Researcher: The site on GldH, a gliding motility lipoprotein from Lewinellaceae, is a stretch of strands and loops where aromatic and aliphatic side chains lie among arginines and hydroxyl groups. How does a 79-residue minibinder cover the greasy parts without leaving the polar ones short of partners?

The target sequence: MSLRLTTGLPLLLALLSACGPEITFQEESDLGPAGWAYADSVAFTFPVTDTSARYDLVLSVTHTQDFPFQNFYTRLATHLPDGTVLTQPLSLQLADTFGDWYGECSGTECTADISLQTGTRFTQLGEHRLVVAQFSRQDPLEEVTGIGFRIVKREE

The starting binder: NEQLEQFLETILDFFREELKQNPDKPQETLEDFSRMFKDFLEMQAREQGGGKLSEEDKKLIQEMVEKLRARQEEIIRQQ

Predicted structure:
């Protein structure tokens, strides 16, 4: 009688744990106290081992509560294993139209998650590199203190 | 070049959005976004050219910046 209760409960908890998101890459880069200059790009290098799975690509931005804008512009460059470079400009939205921060705030800093891609497949196996440069109207851009990147594998 | 036209249209979309939020300074906004576009194209060209910016790249970038400015001026006039 006791075997039935003990066997069912651990198995159920294991199945629930297996349903959570799978983070296959996560790195963060701290920006210097002098601000983020146009020339100071941030790079993330990650391997791709599966071109059939779907992924969410997420950029995180950490900024102070003194950041003076609702958004800032960036350049994203993805270096593919075959040597191709794919580039796009992107506006990183940090606040809504009322000036309320989207991100989670703790003390003097807030961290916002920016979705770059949802449910995407990679087309090449091998080493990829994402390069992020700020292209705001400020050089250097102050009050942005960190840039992070993570890749989350989607369940089918 | 389809990629350059896509970049141009993206920068124009950013420009329209900024004009809606800050309508009092349209010429300053124009200059800011044309500089941003020029810098974007120069960085892309340097990456593809091994860190160097060729004279052919400079000419193409100048032509694209002039195209952007003409489109921006049309948008301002339609405001």
């Amino acid at each position: 009688m006791s075997l039935r209760l003990t066997t069912g409960l651990p198995l159920l908890l294991a199945l629930l744990s297996a349903c959570g998101p799978e983070i296959t890459f996560q790195e963060e880069s701290d920006l210097g106290p002098a601000g983020w200059a146009y020339a100071d790009s941030v790079a993330f290098t990650f391997p791709v081992t599966d071109t059939s799975a779907r992924y969410d690509l997420v950029l995180s931005v950490t900024h102070t509560q003194d950041f003076p804008f609702q958004n800032f512009y960036t350049r994203l460059a993805t270096h593919l294993p075959d040597g191709t470079v794919l580039t796009q400009p992107l506006s990183l939205q940090l606040a809504d139209t009322f000036g309320d921060w989207y991100g989670e705030c703790s003390g003097t800093e807030c961290t916002a998650d920016i979705s770059l891609q949802t449910g995407t497949r990679f087309t090449q196996l091998g080493e990829h590199r994402l390069v992020v440069a700020q292209f705001s109207r400020q050089d250097p851009l102050e009050e942005v203190t960190g840039i992070g990147f993570r890749i989350v594998k989607r369940e089918e | 070049n389809e990629q350059l036209e896509q970049f141009l249209e993206t920068i124009l979309d950013f420009f329209r959005e900024e004009l809606k939020q800050n309508p009092d300074k349209p010429q300053e906004t124009l200059e800011d976004f044309s500089r941003m576009f020029k810098d974007f194209l120069e960085m892309q060209a340097r990456e593809q050219g091994g860190g160097k910016l060729s004279e052919e790249d400079k000419k193409l970038i100048q032509e694209m910046v002039e195209k952007l400015r003409a489109r921006q001026e049309e948008i301002i006039r339609q405001q």

Modeller: It presents two helices to that surface. Every structure and change in binding here is predicted, not measured. Each step makes a substitution in the working design, meaning the best so far, and is judged against it.

Researcher: Begin with D39V, on helix 2, where binder Asp39 only grazes target Phe135. Is the variant predicted to be a stronger binder than the start, or a weaker one?

Modeller: A weaker one, so Asp39 stays. The variant has no reliable placement on the target, and so faint an original contact does not explain the loss.

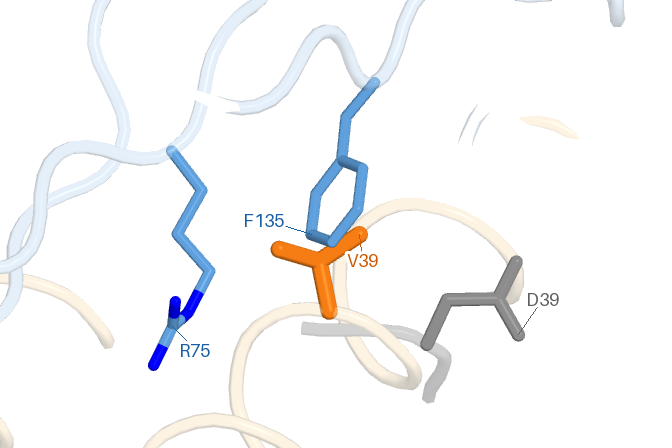
D39V laid onto the earlier design's pose, with the old side chain gray, the new one orange, and target Arg75 and Phe135 blue. The close-ups each come from a single predicted structure, whose polar contacts are dashed; the description keeps to bonds found in a majority of the models.

Researcher: Binder Glu47, on helix 2, forms a salt bridge with target Arg75. Is the predicted effect of E47Q on affinity positive, negative, or null?

Modeller: Negative. The new contacts are uncertain, but glutamine keeps glutamate's length while dropping its charge, which suggests that the charge matters.

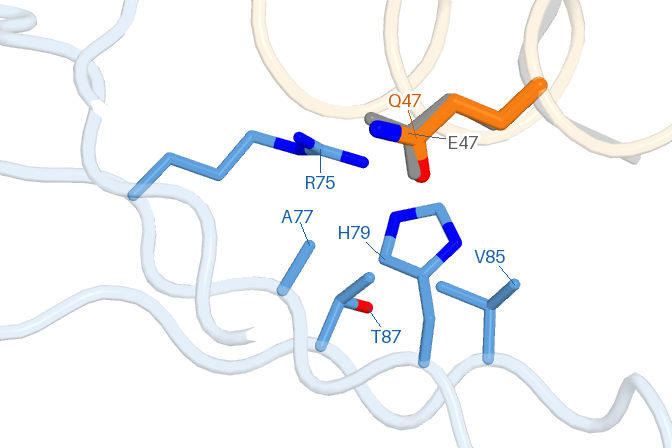
E47Q laid onto the earlier design's pose, near target Arg75, His79 and Thr87.

Researcher: On helix 1, binder Phe14 rests against target Tyr73, Pro89, Leu90 and Ser91. Classify the computed binding after F14Y as increased, decreased, or unchanged.

Modeller: Decreased, with no dependable bound arrangement. Tyrosine adds only a hydroxyl, so this patch may lack the room or a hydrogen-bond partner for it.

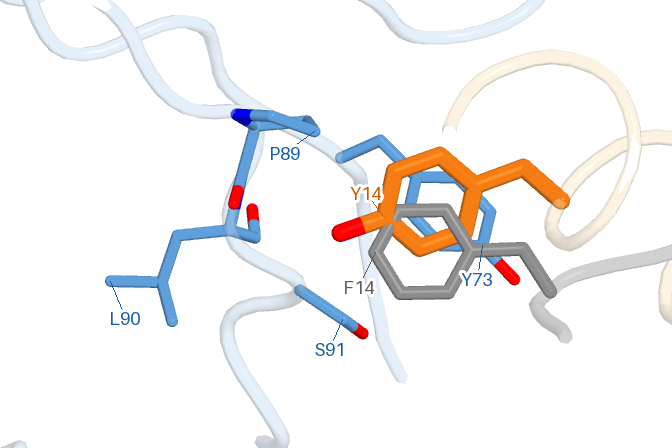
F14Y beside target Tyr73, Pro89, Leu90 and Ser91.

Researcher: E47D shortens the binder acid that pairs with target Arg75. Should we expect a stronger binder or a weaker one?

Modeller: A weaker one, so the start remains the working design. The geometry is unresolved, but aspartate is a methylene shorter and probably reaches the arginine less well. Charge alone seems insufficient.

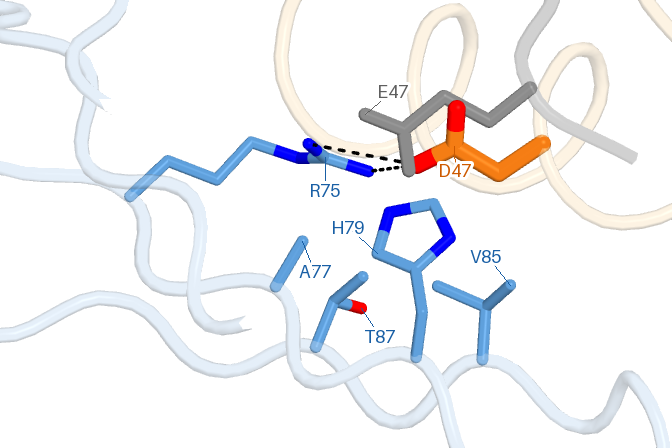
E47D near target Arg75, His79 and Thr87.

Researcher: Binder Gln44, on helix 2, hydrogen-bonds to target Thr87. Is the modelled effect of Q44T on affinity positive, negative, or null?

Modeller: Positive, and large, so Q44T enters the working design. Thr44 lies against target Thr87 and hydrogen-bonds to target Arg75. Its short, branched side chain plausibly supplies a well-placed hydroxyl with less flexibility to lose on binding than glutamine has.

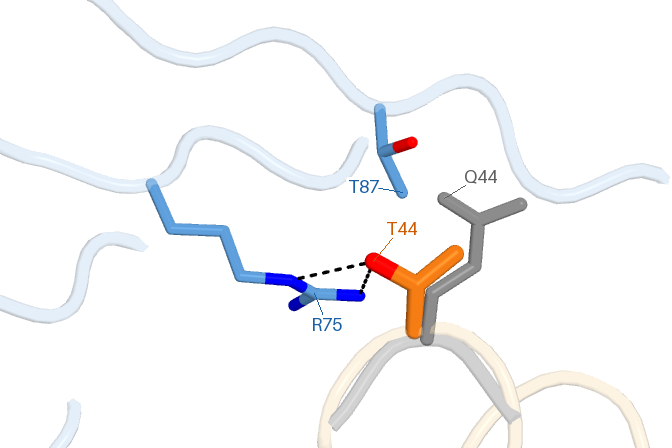
Q44T with target Arg75 and Thr87.

Researcher: Binder Met36, on helix 2, lies against target Tyr73 and Phe135. With M36A, is predicted binding increased, decreased, or unchanged?

Modeller: Greatly decreased, and the binder cannot be placed with confidence. Methionine can mould itself to aromatic rings, whereas alanine's lone methyl would likely leave a gap beside them.

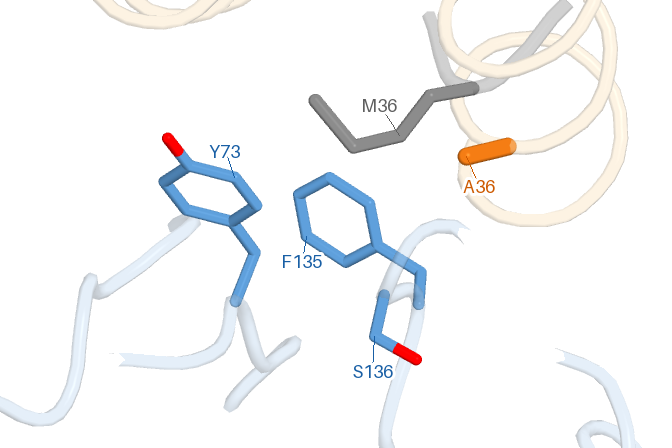
M36A with target Tyr73, Phe135 and Ser136.

Researcher: Binder Phe7, on helix 1, contacts target Thr87 and Pro89. Which better describes F7W in the predictions: stronger than the working design, or weaker?

Modeller: Much stronger, and it is carried forward with Q44T. Trp7 keeps those contacts and adds a hydrogen bond to the backbone of target Thr87. The indole NH, a donor that phenylalanine lacks, probably helps anchor the helix. Elsewhere, binder Asp39 and Met43 now meet target Tyr38, while binder Glu18 loses its hydrogen bond to target Tyr73 and binder Asp32 its salt bridge to target Arg137.

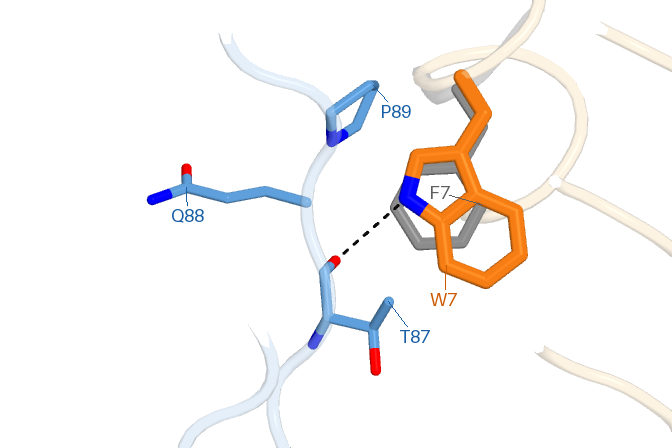
F7W with target Thr87, Gln88 and Pro89.

Researcher: This step returns to D39V, with binder Asp39 now resting on target Tyr38. Is the expected effect on affinity positive, negative, or null?

Modeller: Positive, so D39V joins the working design. Val39 touches target Tyr38 and Phe135. Binder Asp32 regains its salt bridge to target Arg137, binder Met36 also reaches that arginine, and binder Met43 meets target Ala133. The same substitution hurt the starting design, so valine may pay off only once this position sits against the tyrosine ring. A verdict on a substitution can depend on the rest of the sequence.

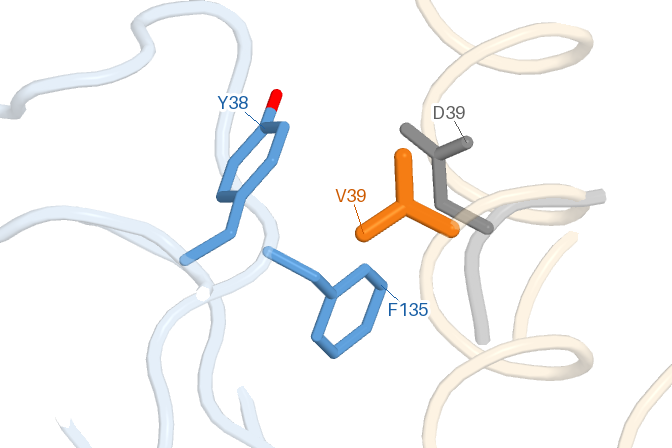
D39V with target Tyr38 and Phe135.

Researcher: T44N replaces the binder threonine that hydrogen-bonds to target Arg75. Classify the predicted binding as increased, decreased, or unchanged.

Modeller: Sharply decreased. Asn44 makes no lasting contact with the target, and binder Phe40 loses touch with target Thr87. Being small and polar is apparently not enough, perhaps because the amide cannot sit where the hydroxyl does.

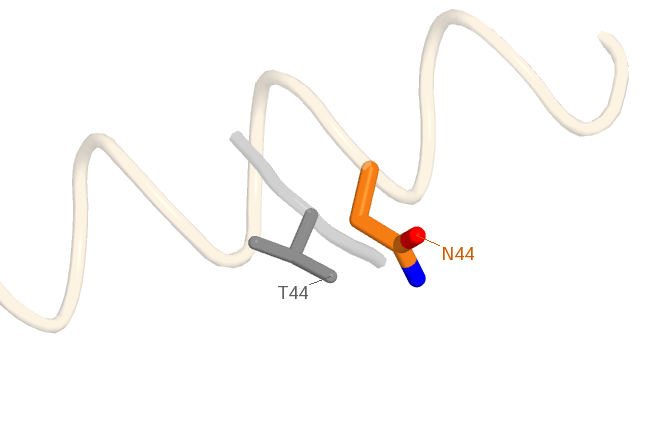
T44N with the old binder laid onto the new pose and no target residue near enough to draw.

Researcher: F14D puts an acid in place of the binder ring lying on target Tyr73, Pro89, Leu90 and Ser91. Is the modelled binder stronger or weaker?

Modeller: Far weaker. Asp14 hydrogen-bonds to target Tyr73, but the ring's packing is gone. Binder Thr10 also parts from target Pro89, and binder Phe33 from target Tyr73. The new bond seems a poor trade for broad nonpolar contact.

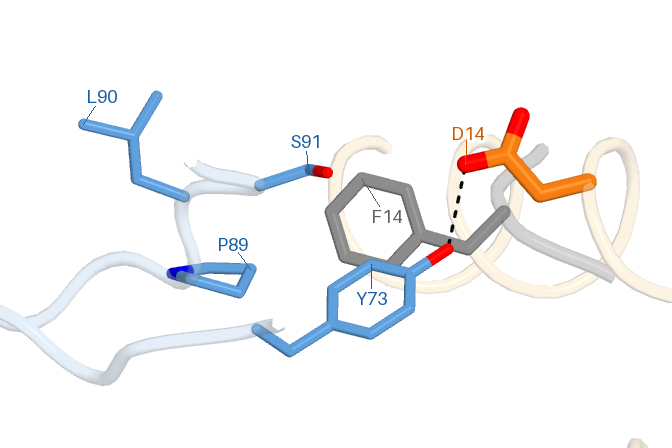
F14D with target Tyr73, Pro89, Leu90 and Ser91.

Researcher: Binder Phe40, on helix 2, sits among target Arg75, Thr87, Gln88, Pro89 and Phe135. Is the computed effect of F40N on affinity positive, negative, or null?

Modeller: Strongly negative. No trustworthy complex emerges, but a small amide presumably cannot fill the central space that the ring occupies, and it costs more to strip of water.

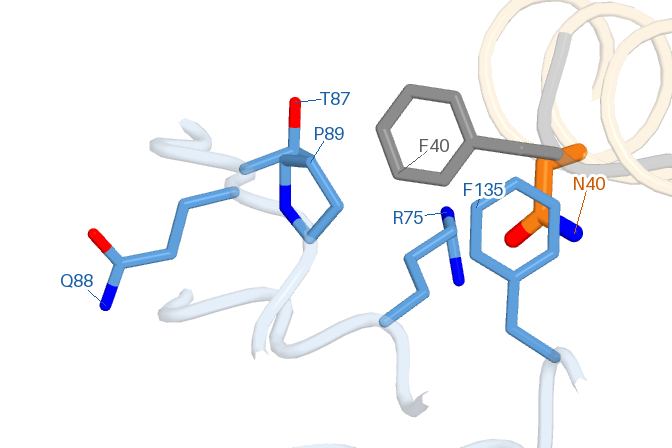
F40N among target Arg75, Thr87, Gln88, Pro89 and Phe135.

Researcher: Binder Asp32, on helix 2, lies against target Arg137 and forms a salt bridge with it. Does D32R leave predicted binding increased, decreased, or unchanged?

Modeller: Greatly decreased. Arg32 only brushes target Arg137, and the binder shifts. Its Met36, Val39 and Phe40 lose contact with target Arg137, Phe135 and Gln88, respectively. Turning attraction into repulsion likely unsettles packing well along the helix.

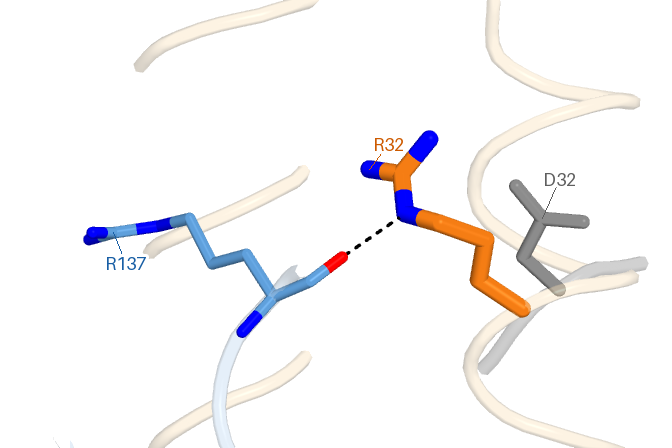
D32R beside target Arg137, with the old binder laid onto the new pose.

Researcher: Binder Glu47 now touches and hydrogen-bonds to target His79, besides pairing with target Arg75. Is E47F expected to give a stronger binder or a weaker one?

Modeller: A much weaker one, whose position on the target is uncertain. Phenylalanine can supply neither the salt bridge nor the hydrogen bond. Together with the glutamine and aspartate variants, this points to a need for both charge and reach.

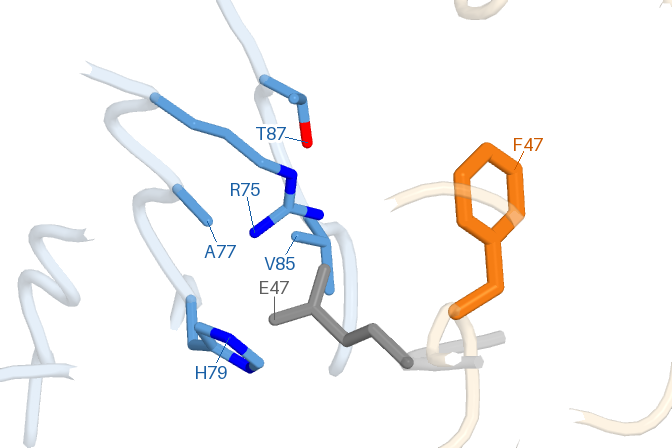
E47F laid onto the earlier design's pose, near target Arg75, His79 and Val85.

Researcher: Binder Arg35, on helix 2, makes only glancing contact with target Arg137. Is the predicted effect of R35E on affinity positive, negative, or null?

Modeller: Essentially null, so Arg35 stays. Glu35 finds no steady partner on the target. An opposite charge near an arginine seems to add little unless the side chains actually pair.

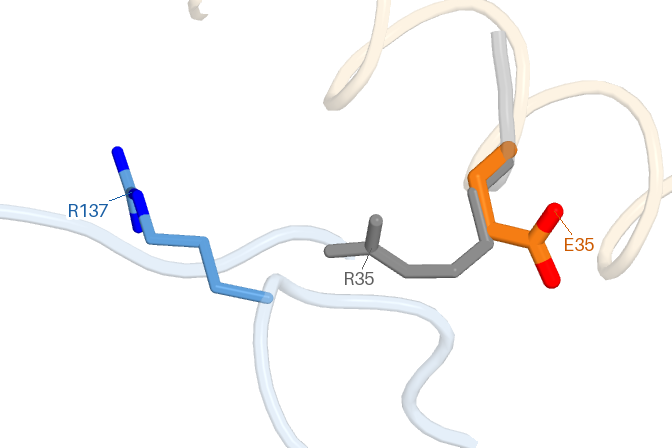
R35E near target Arg137.

Researcher: R35K keeps the positive charge at that binder position, on the fringe of target Arg137. Classify the modelled binding as increased, decreased, or unchanged.

Modeller: About unchanged, and the substitution is not kept. Lys35 has no persistent target contact either, so the position probably tolerates both charges because it mostly faces solvent.

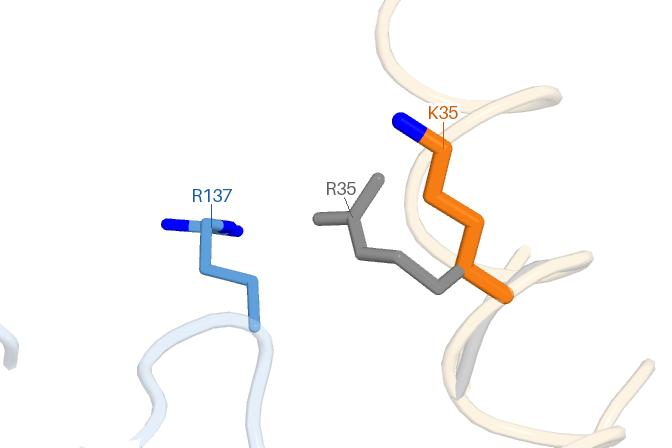
R35K near target Arg137.

Researcher: Binder Met43, on helix 2, touches target Tyr38, Arg75, Ala133 and Phe135. Is the M43Q variant predicted to be stronger or weaker?

Modeller: Neither; it is expected to bind about equally, and Met43 stays. Gln43 still leans on target Arg75 and hydrogen-bonds to the backbone of target Tyr38 and Gln134. Those bonds, from a side chain of similar length, may offset the lost nonpolar contact.

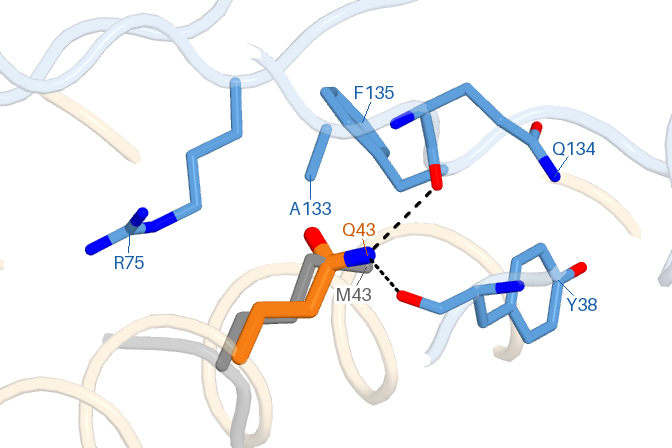
M43Q with target Tyr38, Arg75, Ala133, Gln134 and Phe135.

Researcher: Binder Trp7 covers target Thr87 and Pro89 and hydrogen-bonds to that threonine's backbone. Is the computed effect of W7F on affinity positive, negative, or null?

Modeller: Negative by a wide margin, with no well-defined binding position. This mirrors the earlier gain and suggests that the indole's hydrogen bond, its larger surface, or both still matter with binder Val39 present.

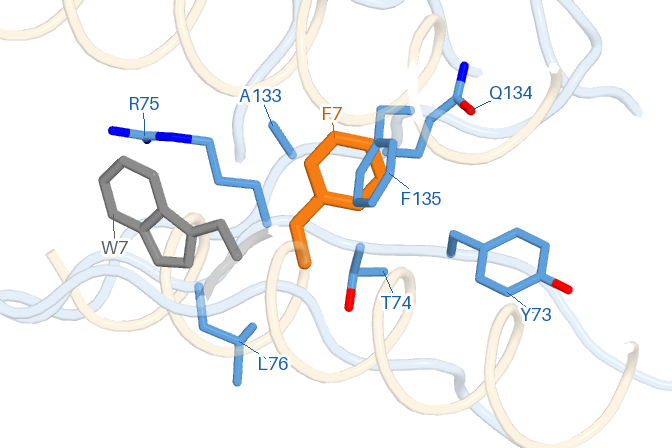
W7F laid onto the earlier design's pose, with target residues including Tyr73, Arg75 and Phe135.

Researcher: F14L puts an aliphatic side chain where the binder's ring meets target Tyr73, Pro89, Leu90 and Ser91. Is expected binding increased, decreased, or unchanged?

Modeller: Greatly decreased. Leu14 reaches only target Tyr73. Since tyrosine and aspartate also fare worse, the patch appears to prefer a broad, flat ring with no polar tip.

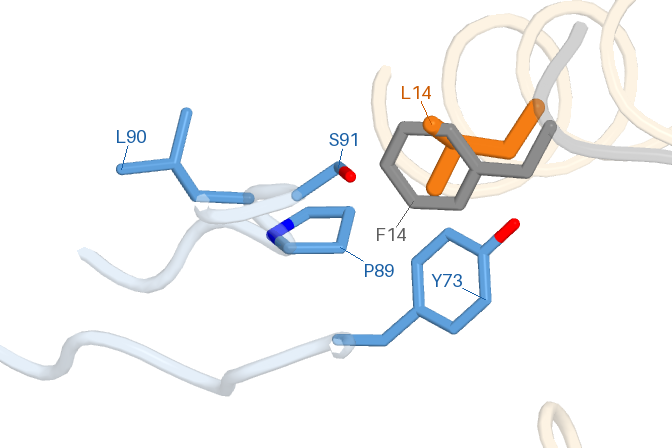
F14L with target Tyr73, Pro89, Leu90 and Ser91.

Researcher: Binder Thr44 hydrogen-bonds to target Arg75, and T44V exchanges its hydroxyl for a methyl. Is the predicted binder stronger or weaker?

Modeller: Far weaker, so Thr44 stays. Val44 scarcely reaches target Arg75, and binder Glu47 no longer rests against target His79. Valine has nearly threonine's shape, which implicates the hydroxyl, while the glutamine and asparagine results suggest that its placement matters too.

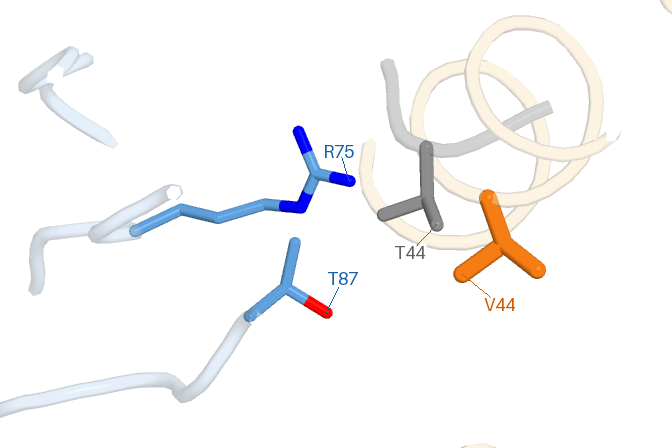
T44V with target Arg75 and Thr87.

Researcher: Which design is best overall?

Modeller: The one carrying F7W+D39V+Q44T, which is predicted to bind far better than the start and has a confidently modelled interface.

Its sequence: NEQLEQWLETILDFFREELKQNPDKPQETLEDFSRMFKVFLEMTAREQGGGKLSEEDKKLIQEMVEKLRARQEEIIRQQ

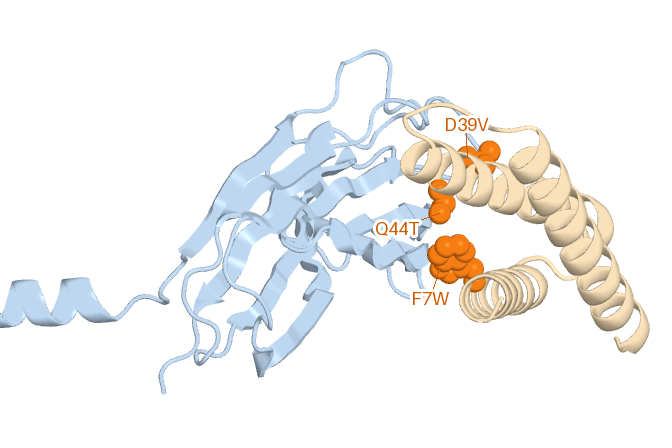
The whole final complex, with the target pale blue, the binder pale orange, and the side chains that differ from the start as orange spheres.

Researcher: What does this target want from a binder?

Modeller: The predictions favor a closely fitted nonpolar centre. On the binder's first helix, that means tryptophan at 7, bonding to the backbone of target Thr87, and phenylalanine at 14, spanning target Tyr73 and Pro89. On its second, it means phenylalanine at 40 and a long nonpolar side chain, methionine, at 36. Valine at 39 is favored only in the setting where that position meets target Tyr38.

Around that centre, they favor precisely placed partners for the target's arginines: binder Thr44 and Glu47 for target Arg75, and binder Asp32 for target Arg137. There is more freedom at binder position 35, which accepts either charge, and at 43, where glutamine does about as well as methionine.

They disfavor shrinking the binder's central side chains or making its phenylalanines polar, placing a positive charge at 32, shortening or neutralizing the acid at 47, and replacing Thr44 with a residue that copies only its shape or only its polarity.